Biochemist: The target is a MurR/RpiR family transcriptional regulator from Mesorhizobium.

Target sequence: MANVELLAARPVSQRPMPARNGRPTPPPTLVAALASGPKLVAKHPALGDFLRSRWADAAFMTATGMAEATGLPTTTLIRLLAALGYPNFRSFRDTVRAQLRST

Starting nanobody, numbered sequentially along the chain: EVQLVESGGGLVQPGRSLTLSCAASGFTVSNYVMGWYRQAPGKQRELVAAINSNGPLYIDSVRGRFTISRDNAKNSIYLQMNSLRPEDTALYYCARISWFLGPGGSRIYWGQGTQVTVSS

Modelled complex:
């Protein structure tokens, strides 16, 4: 019999990112990122579906691999992730990997 | 009716090897990110290794010593643990990581765990 747990979204420890005012800001959790851009996610349904139902796969991917999986040019994927609060693909993937580690 | 059954734990001396097995039922393992987690006394549960169709991923402390693998015909995953150290002592859990990420997070399914103890 398997035990079921809800993997709660929580802030993850990551390398601080540069901020405009010189103070580092941690990247958002995946749940927070999805909540902060509902129109952007709705406009790009393959990305939204990926983030909701395949998020853990991103831990194993390159930016090109995720762009292929979402049907986006790589430069578009990176721009959309930046709009969600991840300034580069590494920052996004580190957030995914940290969520896997903290379960 | 997801089920995950771990086996293969035991008491071994440092430097020895063990293979953990996880038999899954109620779903197809190749359709999910599958993982091994461990929880040592007084510590939080931590990822050890994970696997999907793109291959394995390991934490730094086990890379080169542990190998995660999948046998789709047996609907099972394995963890080969070589060169075991006392710090590998923990309860090891097989996990299926849910795909859906909702407002409260994502679901994860755990087995009951199998104890690995590495001691002189």
């Amino acid at each position: 019999m398997a035990n079921v747990e809800l993997l709660a979204a929580r802030p993850v420890s990551q390398r601080p990112m540069p901020a405009r005012n010189g103070r580092p800001t941690p990247p958002p959790t995946l749940v927070a990122a999805l909540a902060s851009g509902p129109k952007l996610v709705a406009k790009h349904p393959a990305l939204g579906d990926f983030l909701r139902s395949r998020w853990a796969d991103a831990a194993f991917m390159t930016a090109t691999g995720m762009a292929e999986a979402t049907g986006l040019p790589t430069t578009t994927l990176i721009r959309l992730l930046a709009a969600l609060g991840y300034p580069n693909f590494r920052s996004f993937r580190d957030t995914v990997r940290a969520q896997l580690r903290s379960t | 009716e997801v089920q995950l059954v771990e086996s293969g734990g035991g008491l071994v001396q440092p430097g020895r090897s063990l293979t953990l097995s996880c038999a899954a039922s109620g779903f197809t393992v190749s359709n999910y990110v599958m993982g091994w987690y461990r929880q040592a006394p007084g510590k939080q549960r931590e990822l050890v290794a994970a696997i999907n169709s793109n291959g394995p991923l390991y934490i730094d402390s086990v890379r080169g010593r542990f190998t995660i693998s999948r046998d789709n015909a047996k609907n099972s995953i394995y963890l080969q643990m070589n060169s075991l150290r006392p710090e590998d002592t923990a309860l090891y859990y097989c996990a299926r990581i849910s795909w859906f990420l909702g407002p409260g997070g994502s679901r994860i399914y755990w087995g009951q765990g199998t104890q690995v103890t590495v001691s002189s």

Structural biologist: All structures and binding changes here are computational predictions, not experimental observations.

Biochemist: What happens in the first trial, with V33L, N54G and I108L in the nanobody?

Structural biologist: Computed binding goes down sharply, so the starting sequence remains the working design. Originally, binder V33 rests against target A56, D57 and F60, and binder N54 also meets F60. Binder I108 touches target E5 and T103 and forms a backbone hydrogen bond with E5. The variant cannot be placed reliably, so its contacts are unknown, and no single mutation can be blamed.

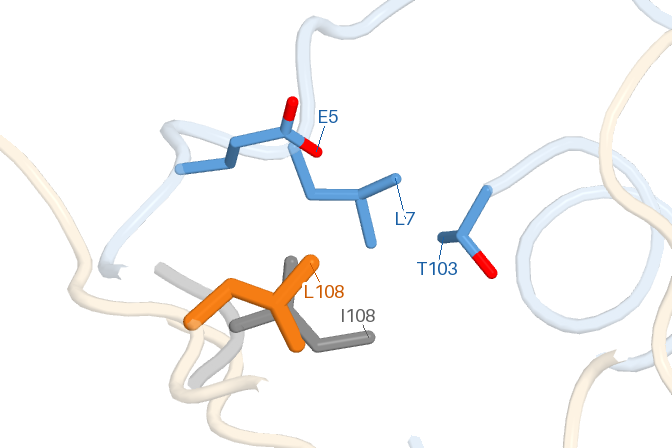
I108L near target E5, L7 and T103, with the variant laid onto the earlier pose, the old side chain gray, the new one orange and target residues blue. Only one of the repeated predictions is pictured each time, with dashes for its possible hydrogen bonds; only those that persist from model to model count as bonds in the text.

Biochemist: What about W99F, in CDR3?

Structural biologist: Predicted binding is essentially unchanged, and the mutation is not kept. Both aromatic residues lie against target S53. The backbone hydrogen bond from position 99 switches from target W55 to S53, suggesting that the larger ring offers no particular advantage.

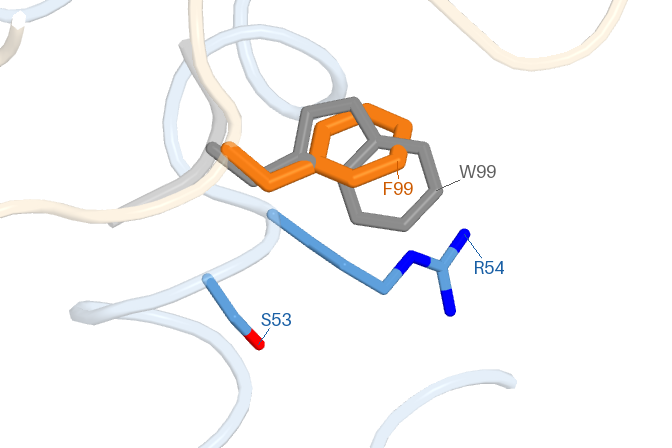
W99F beside target S53 and R54.

Biochemist: And F100N, G102D and R107V together?

Structural biologist: The calculation has no real preference, so the working design stays. Binder D102 gains a salt bridge to target R52, while position 100 remains peripheral. However, binder V107 only grazes target V4, where the arginine packed, and binder I97 and L101 lose some packing. Gains and losses may cancel.

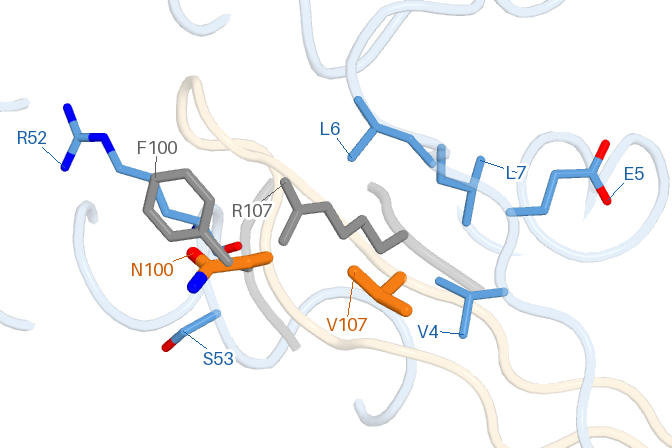
R107V and F100N with target V4, E5, L6, L7, R52 and S53.

Biochemist: How does G105W fare?

Structural biologist: It is predicted to destabilize the complex. The CDR3 glycine skims target L7, A8, A9 and V31, whereas tryptophan meets target R23 in a shifted pose. The salt bridge from binder R45 to target E5 disappears, as does binder I97's contact with target W55. The original arrangement probably lacks room for the ring.

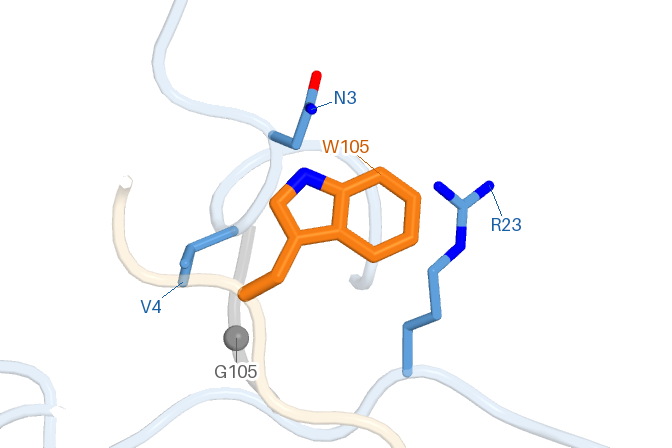
G105W near target N3, V4 and R23, with the old binder laid onto the new pose.

Biochemist: What does F100V do?

Structural biologist: Computed binding holds about level, and the mutation is not adopted. Both side chains merely brush target R52 and S53, so the aromatic ring seems dispensable at this stage.

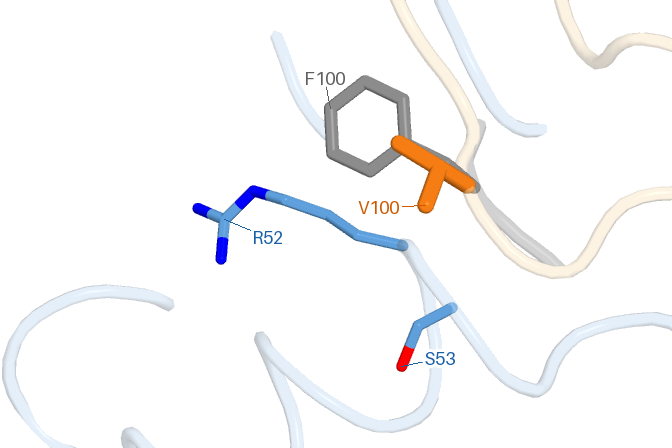
F100V beside target R52 and S53.

Biochemist: And W99R?

Structural biologist: That is strongly favored by the calculation and enters the working design. Tryptophan's contacts with target S53 and W55 give way to a backbone-to-backbone hydrogen bond with target R54. Binder S98 gains a backbone hydrogen bond to target W55, binder F100 settles against target S53, and binder N54 bonds to the backbone of target F60. No salt bridge appears, so the flexible arginine may help by letting the loop seat better.

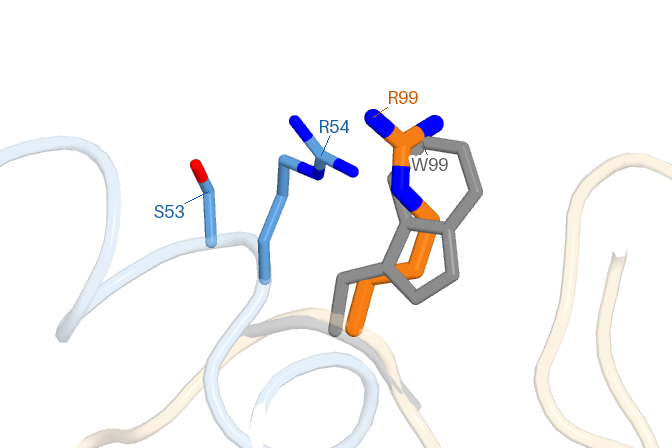
W99R beside target S53 and R54.

Biochemist: On that background, what comes of S98M, L101M and Y109H?

Structural biologist: Computed binding goes down. Binder M101 preserves leucine's contacts with target L30, V31, R52 and W55, as a similar hydrophobic residue might. But binder M98 loses the backbone bond to target W55, and binder H109 keeps target V4 while losing A2. Their separate costs are unresolved.

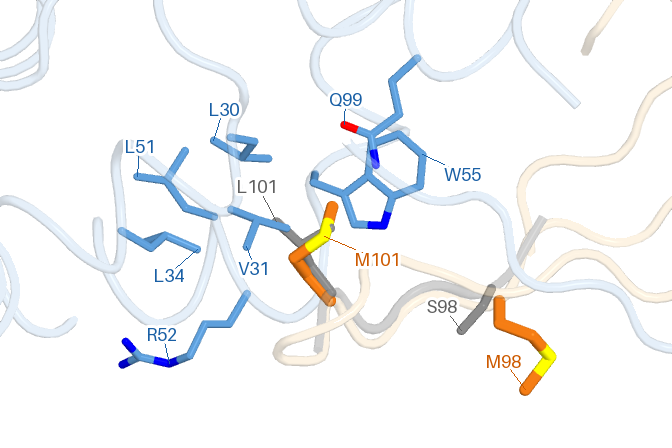
L101M and S98M with target L30, V31, R52, W55 and nearby residues.

Biochemist: How about R99L, F100P and P103Y?

Structural biologist: The calculation disfavors the set. Binder L99 loses the backbone bond to target R54, binder P100 leaves target S53, and binder Y103 finds no lasting partner where proline grazed target V31. Adding one proline and removing another could reshape CDR3, although the loss of arginine may matter too.

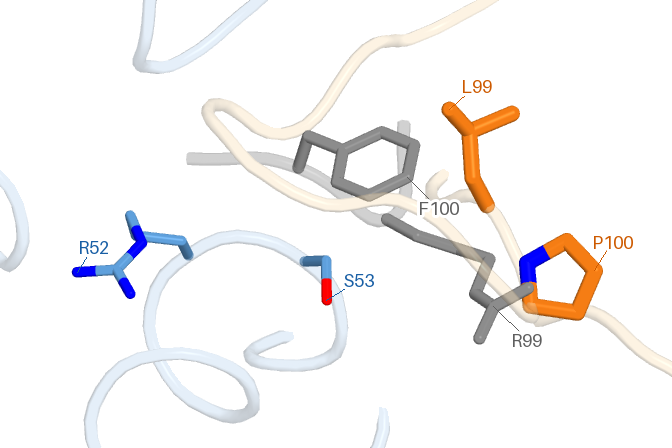
R99L and F100P near target R52 and S53.

Biochemist: What about F100P alone?

Structural biologist: It is predicted to destabilize the complex. Packing against target S53 fades, and binder S98 and S106 lose their hydrogen bonds to target W55. Since valine was tolerated earlier, proline's constrained backbone is a likelier cause than the missing ring.

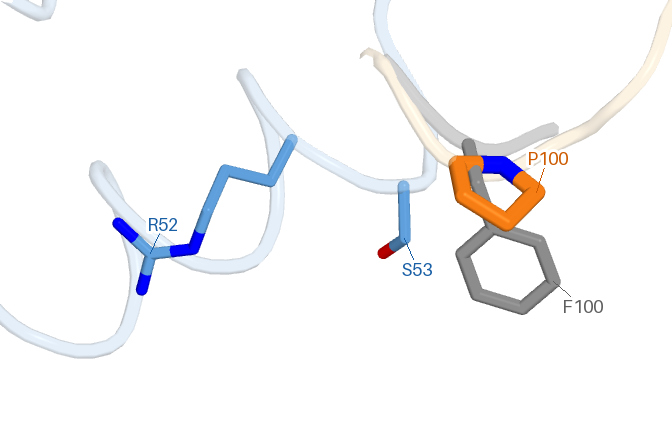
F100P beside target R52 and S53.

Biochemist: Further along CDR3, what does S106L do?

Structural biologist: Computed binding drops. Serine hydrogen-bonds to target W55 and, through its backbone, to target L7. Leucine lies against target W55 and Q99 but makes neither bond. It has no hydroxyl, and its extra nonpolar surface apparently fails to compensate.

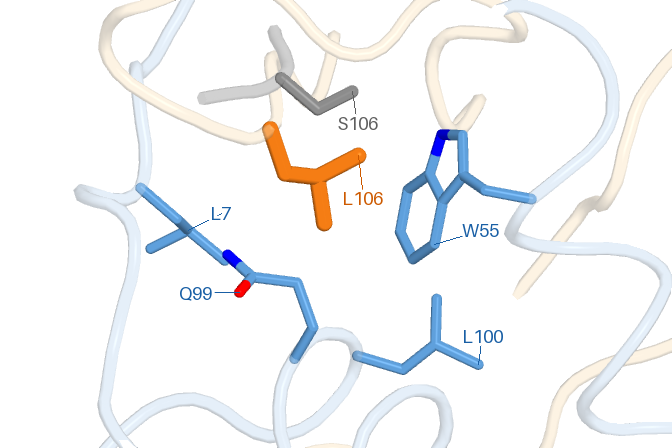
S106L among target L7, W55, Q99 and L100.

Biochemist: And the trial with L57F, G105L and R107S?

Structural biologist: It is disfavored by the calculation. In CDR2, binder F57 retains leucine's partners, target F60 and R97. Binder L105 makes no persistent contact, binder S107 gives up target V4, and the salt bridge from binder R45 to target E5 goes. The cost may therefore lie outside position 57, but this trial cannot establish that.

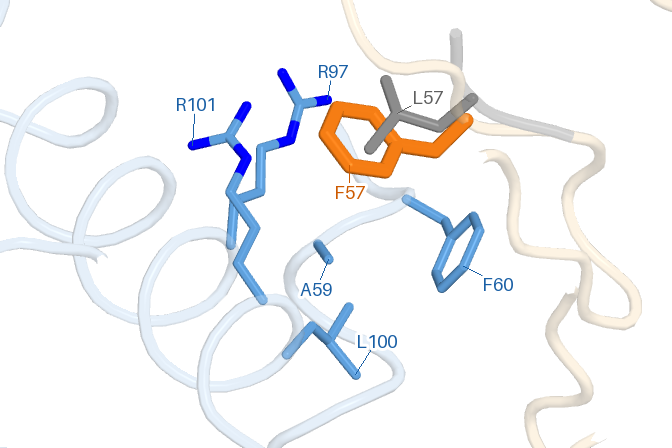
L57F with target A59, F60, R97, L100 and R101.

Biochemist: What follows from P56A, R99W and S106I?

Structural biologist: Computed binding goes down. Binder position 56 still only skims target F60. Binder I106 keeps the backbone bond to target L7 and adds packing, but loses the hydrogen bond to target W55. Binder W99 forfeits the backbone bond to target R54. Undoing W99R plausibly contributes, given its earlier effect alone.

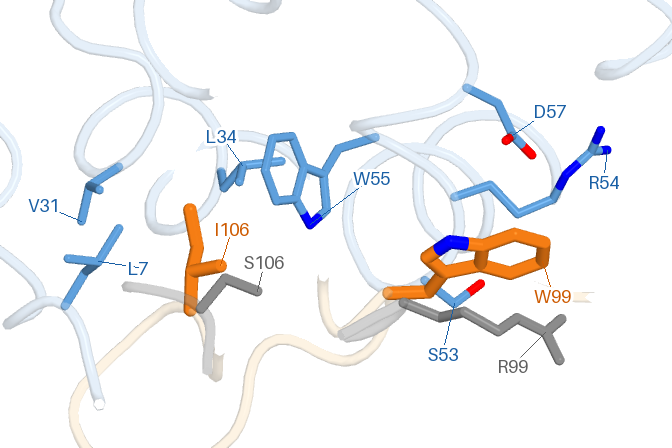
S106I and R99W with target L7, L34, S53, R54, W55 and nearby residues.

Biochemist: How do L57I, F100V and I108P fare?

Structural biologist: They are predicted to stabilize the complex, and all join W99R in the working design. The pose shifts. Binder I57 packs against target F60 and L100, where leucine met F60 and R97. Binder V100 trades target S53 for packing against D57 and a backbone hydrogen bond to R54. Binder P108, with no backbone NH, loses isoleucine's bond to target E5, and binder R45's salt bridge goes too. Meanwhile, framework L47 gains a backbone bond to target R101. Credit belongs to the combination.

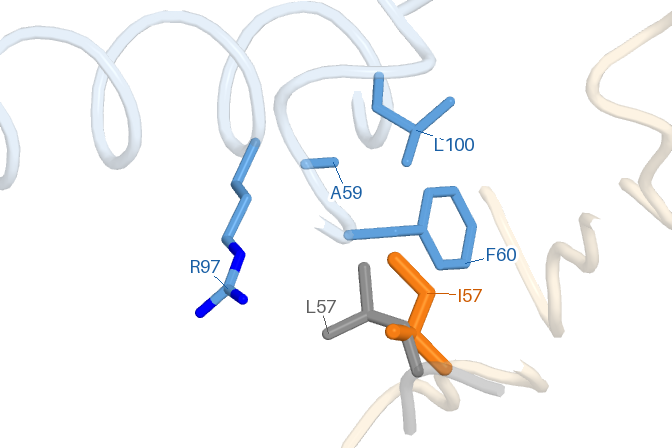
L57I with target A59, F60, R97 and L100.

Biochemist: What happens with I97Y?

Structural biologist: Computed binding falls steeply. This CDR3 isoleucine spans target W55 and L100, while tyrosine keeps only L100. The pose moves, and binder L47 loses its hold on target L100 and R101. A long ring with a polar tip probably fits this hydrophobic site poorly.

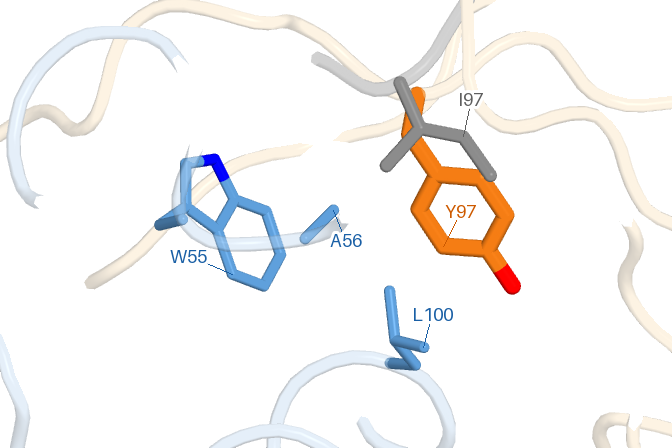
I97Y beside target W55, A56 and L100.

Biochemist: And P56L, in CDR2?

Structural biologist: Computed binding goes up, and the mutation is carried forward. Proline and leucine both make only glancing contact with target F60, so the contacts do not explain the gain.

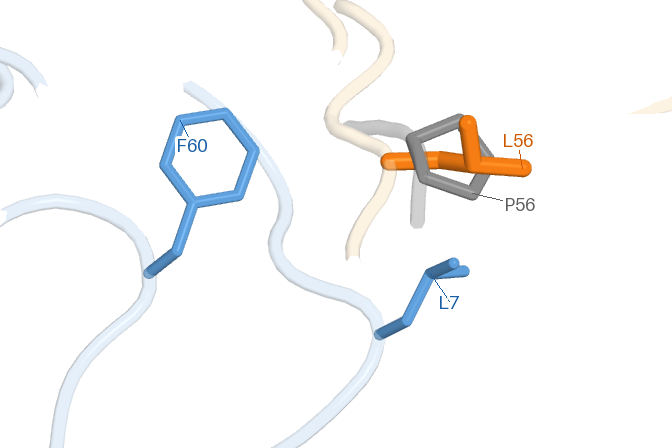
P56L with target L7 and F60, with the old binder laid onto the new pose.

Biochemist: What does G104F do?

Structural biologist: The calculation disfavors it. Neither residue touches the target consistently, yet the pose shifts, binder S98 loses its packing against target R54 and W55, and binder L47 loses its bond to target R101. Glycine may permit a loop shape that phenylalanine resists.

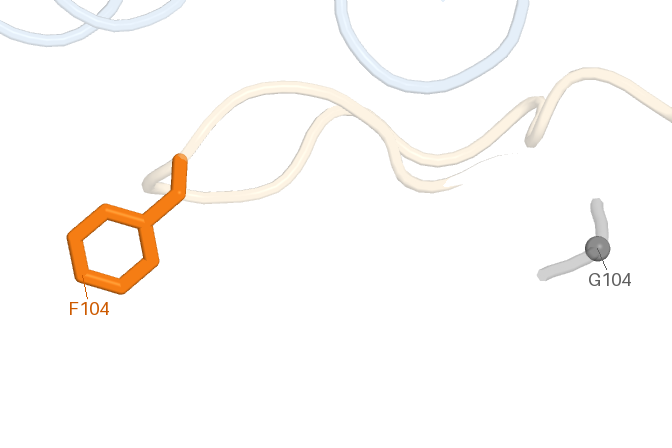
G104F with the old binder laid onto the new pose and no target residue close enough to draw.

Biochemist: What about R99G, L101I and G102R?

Structural biologist: They are predicted to destabilize the complex greatly. In a shifted pose, binder G99 adds backbone bonds, and binder I101 reaches target L30, V31, L34 and R52, where leucine had become peripheral. Binder R102 hardly engages. However, binder V100 loses target R54 and D57, and binder S98 also loses R54. Those losses may outweigh the new contacts, but no mutation is isolated.

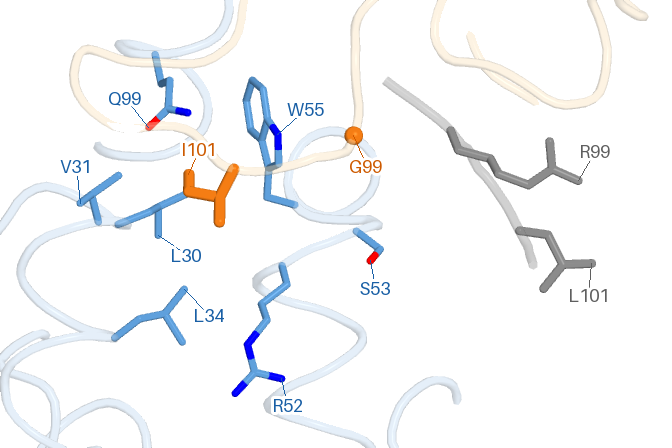
R99G and L101I near target L30, V31, L34, R52, S53 and W55, with the old binder laid onto the new pose.

Biochemist: And A50F, L56E and I97Q?

Structural biologist: The calculation strongly disfavors them. Binder F50 packs against target F60 and L100, which alanine scarcely reached, and binder E56 stays peripheral. Binder Q97 loses target W55 as the pose moves. That echoes I97Y and suggests that a polar amide replaces isoleucine poorly, though the other mutations may contribute.

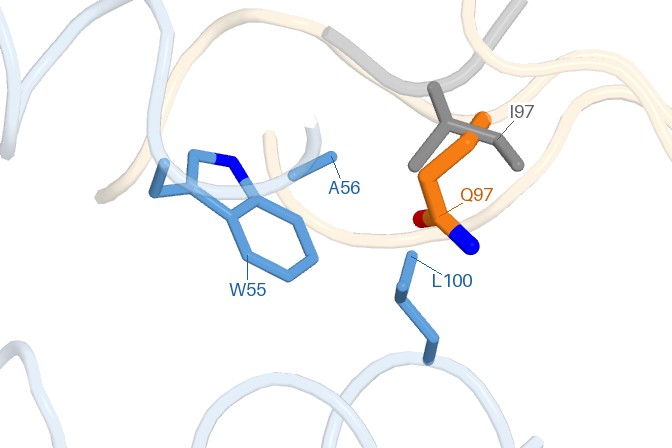
I97Q beside target W55, A56 and L100.

Biochemist: How do N52L, L56I and I97L turn out?

Structural biologist: Computed binding goes down a long way. Binder L52 touches target D57 and F60 but cannot make asparagine's hydrogen bond to D57. Binder I56 remains marginal, the pose shifts, and even leucine at binder position 97 loses target W55. Shape may matter there as well as hydrophobicity, although the lost hydrogen bond could also be responsible.

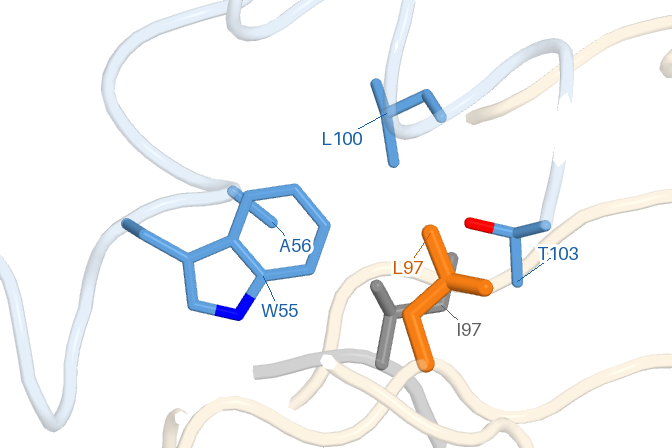
I97L with target W55, A56, L100 and T103.

Biochemist: Which design is best overall?

Structural biologist: The working design carrying P56L, L57I, W99R, F100V and I108P, whose predicted binding is far better than that of the start.

Its sequence is: EVQLVESGGGLVQPGRSLTLSCAASGFTVSNYVMGWYRQAPGKQRELVAAINSNGLIYIDSVRGRFTISRDNAKNSIYLQMNSLRPEDTALYYCARISRVLGPGGSRPYWGQGTQVTVSS

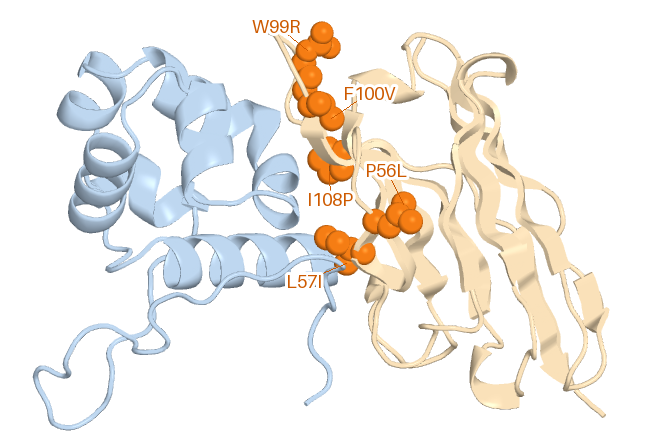
The whole final complex, with the target pale blue, the binder pale orange and side chains that differ from the start as orange spheres.

Biochemist: So what does this target want from a binder?

Structural biologist: The predictions favor compact hydrophobic side chains against target W55, F60 and L100, all in helices. Binder I97 spans target W55 and L100, while binder V33 and I57 cover target F60. Framework L47 lies against target L100 and R101, and framework Y37 and W110 meet target T103.

Polar contacts complete the interface. Binder N52 hydrogen-bonds to target D57, and binder S98, R99 and V100 bond to target A56, S53 and R54, respectively, each through at least one backbone group. Arginine at binder position 99 gives the clearest predicted gain from a single mutation, and leucine at 56 also helps, for unclear reasons.

The predictions argue against replacing binder I97, putting proline at 100, or placing bulky side chains at 104, 105 or 106, though the trials at 100, 105 and 106 precede the final pose. A new salt bridge or extra packing does not reliably raise computed binding when existing contacts are lost along the way.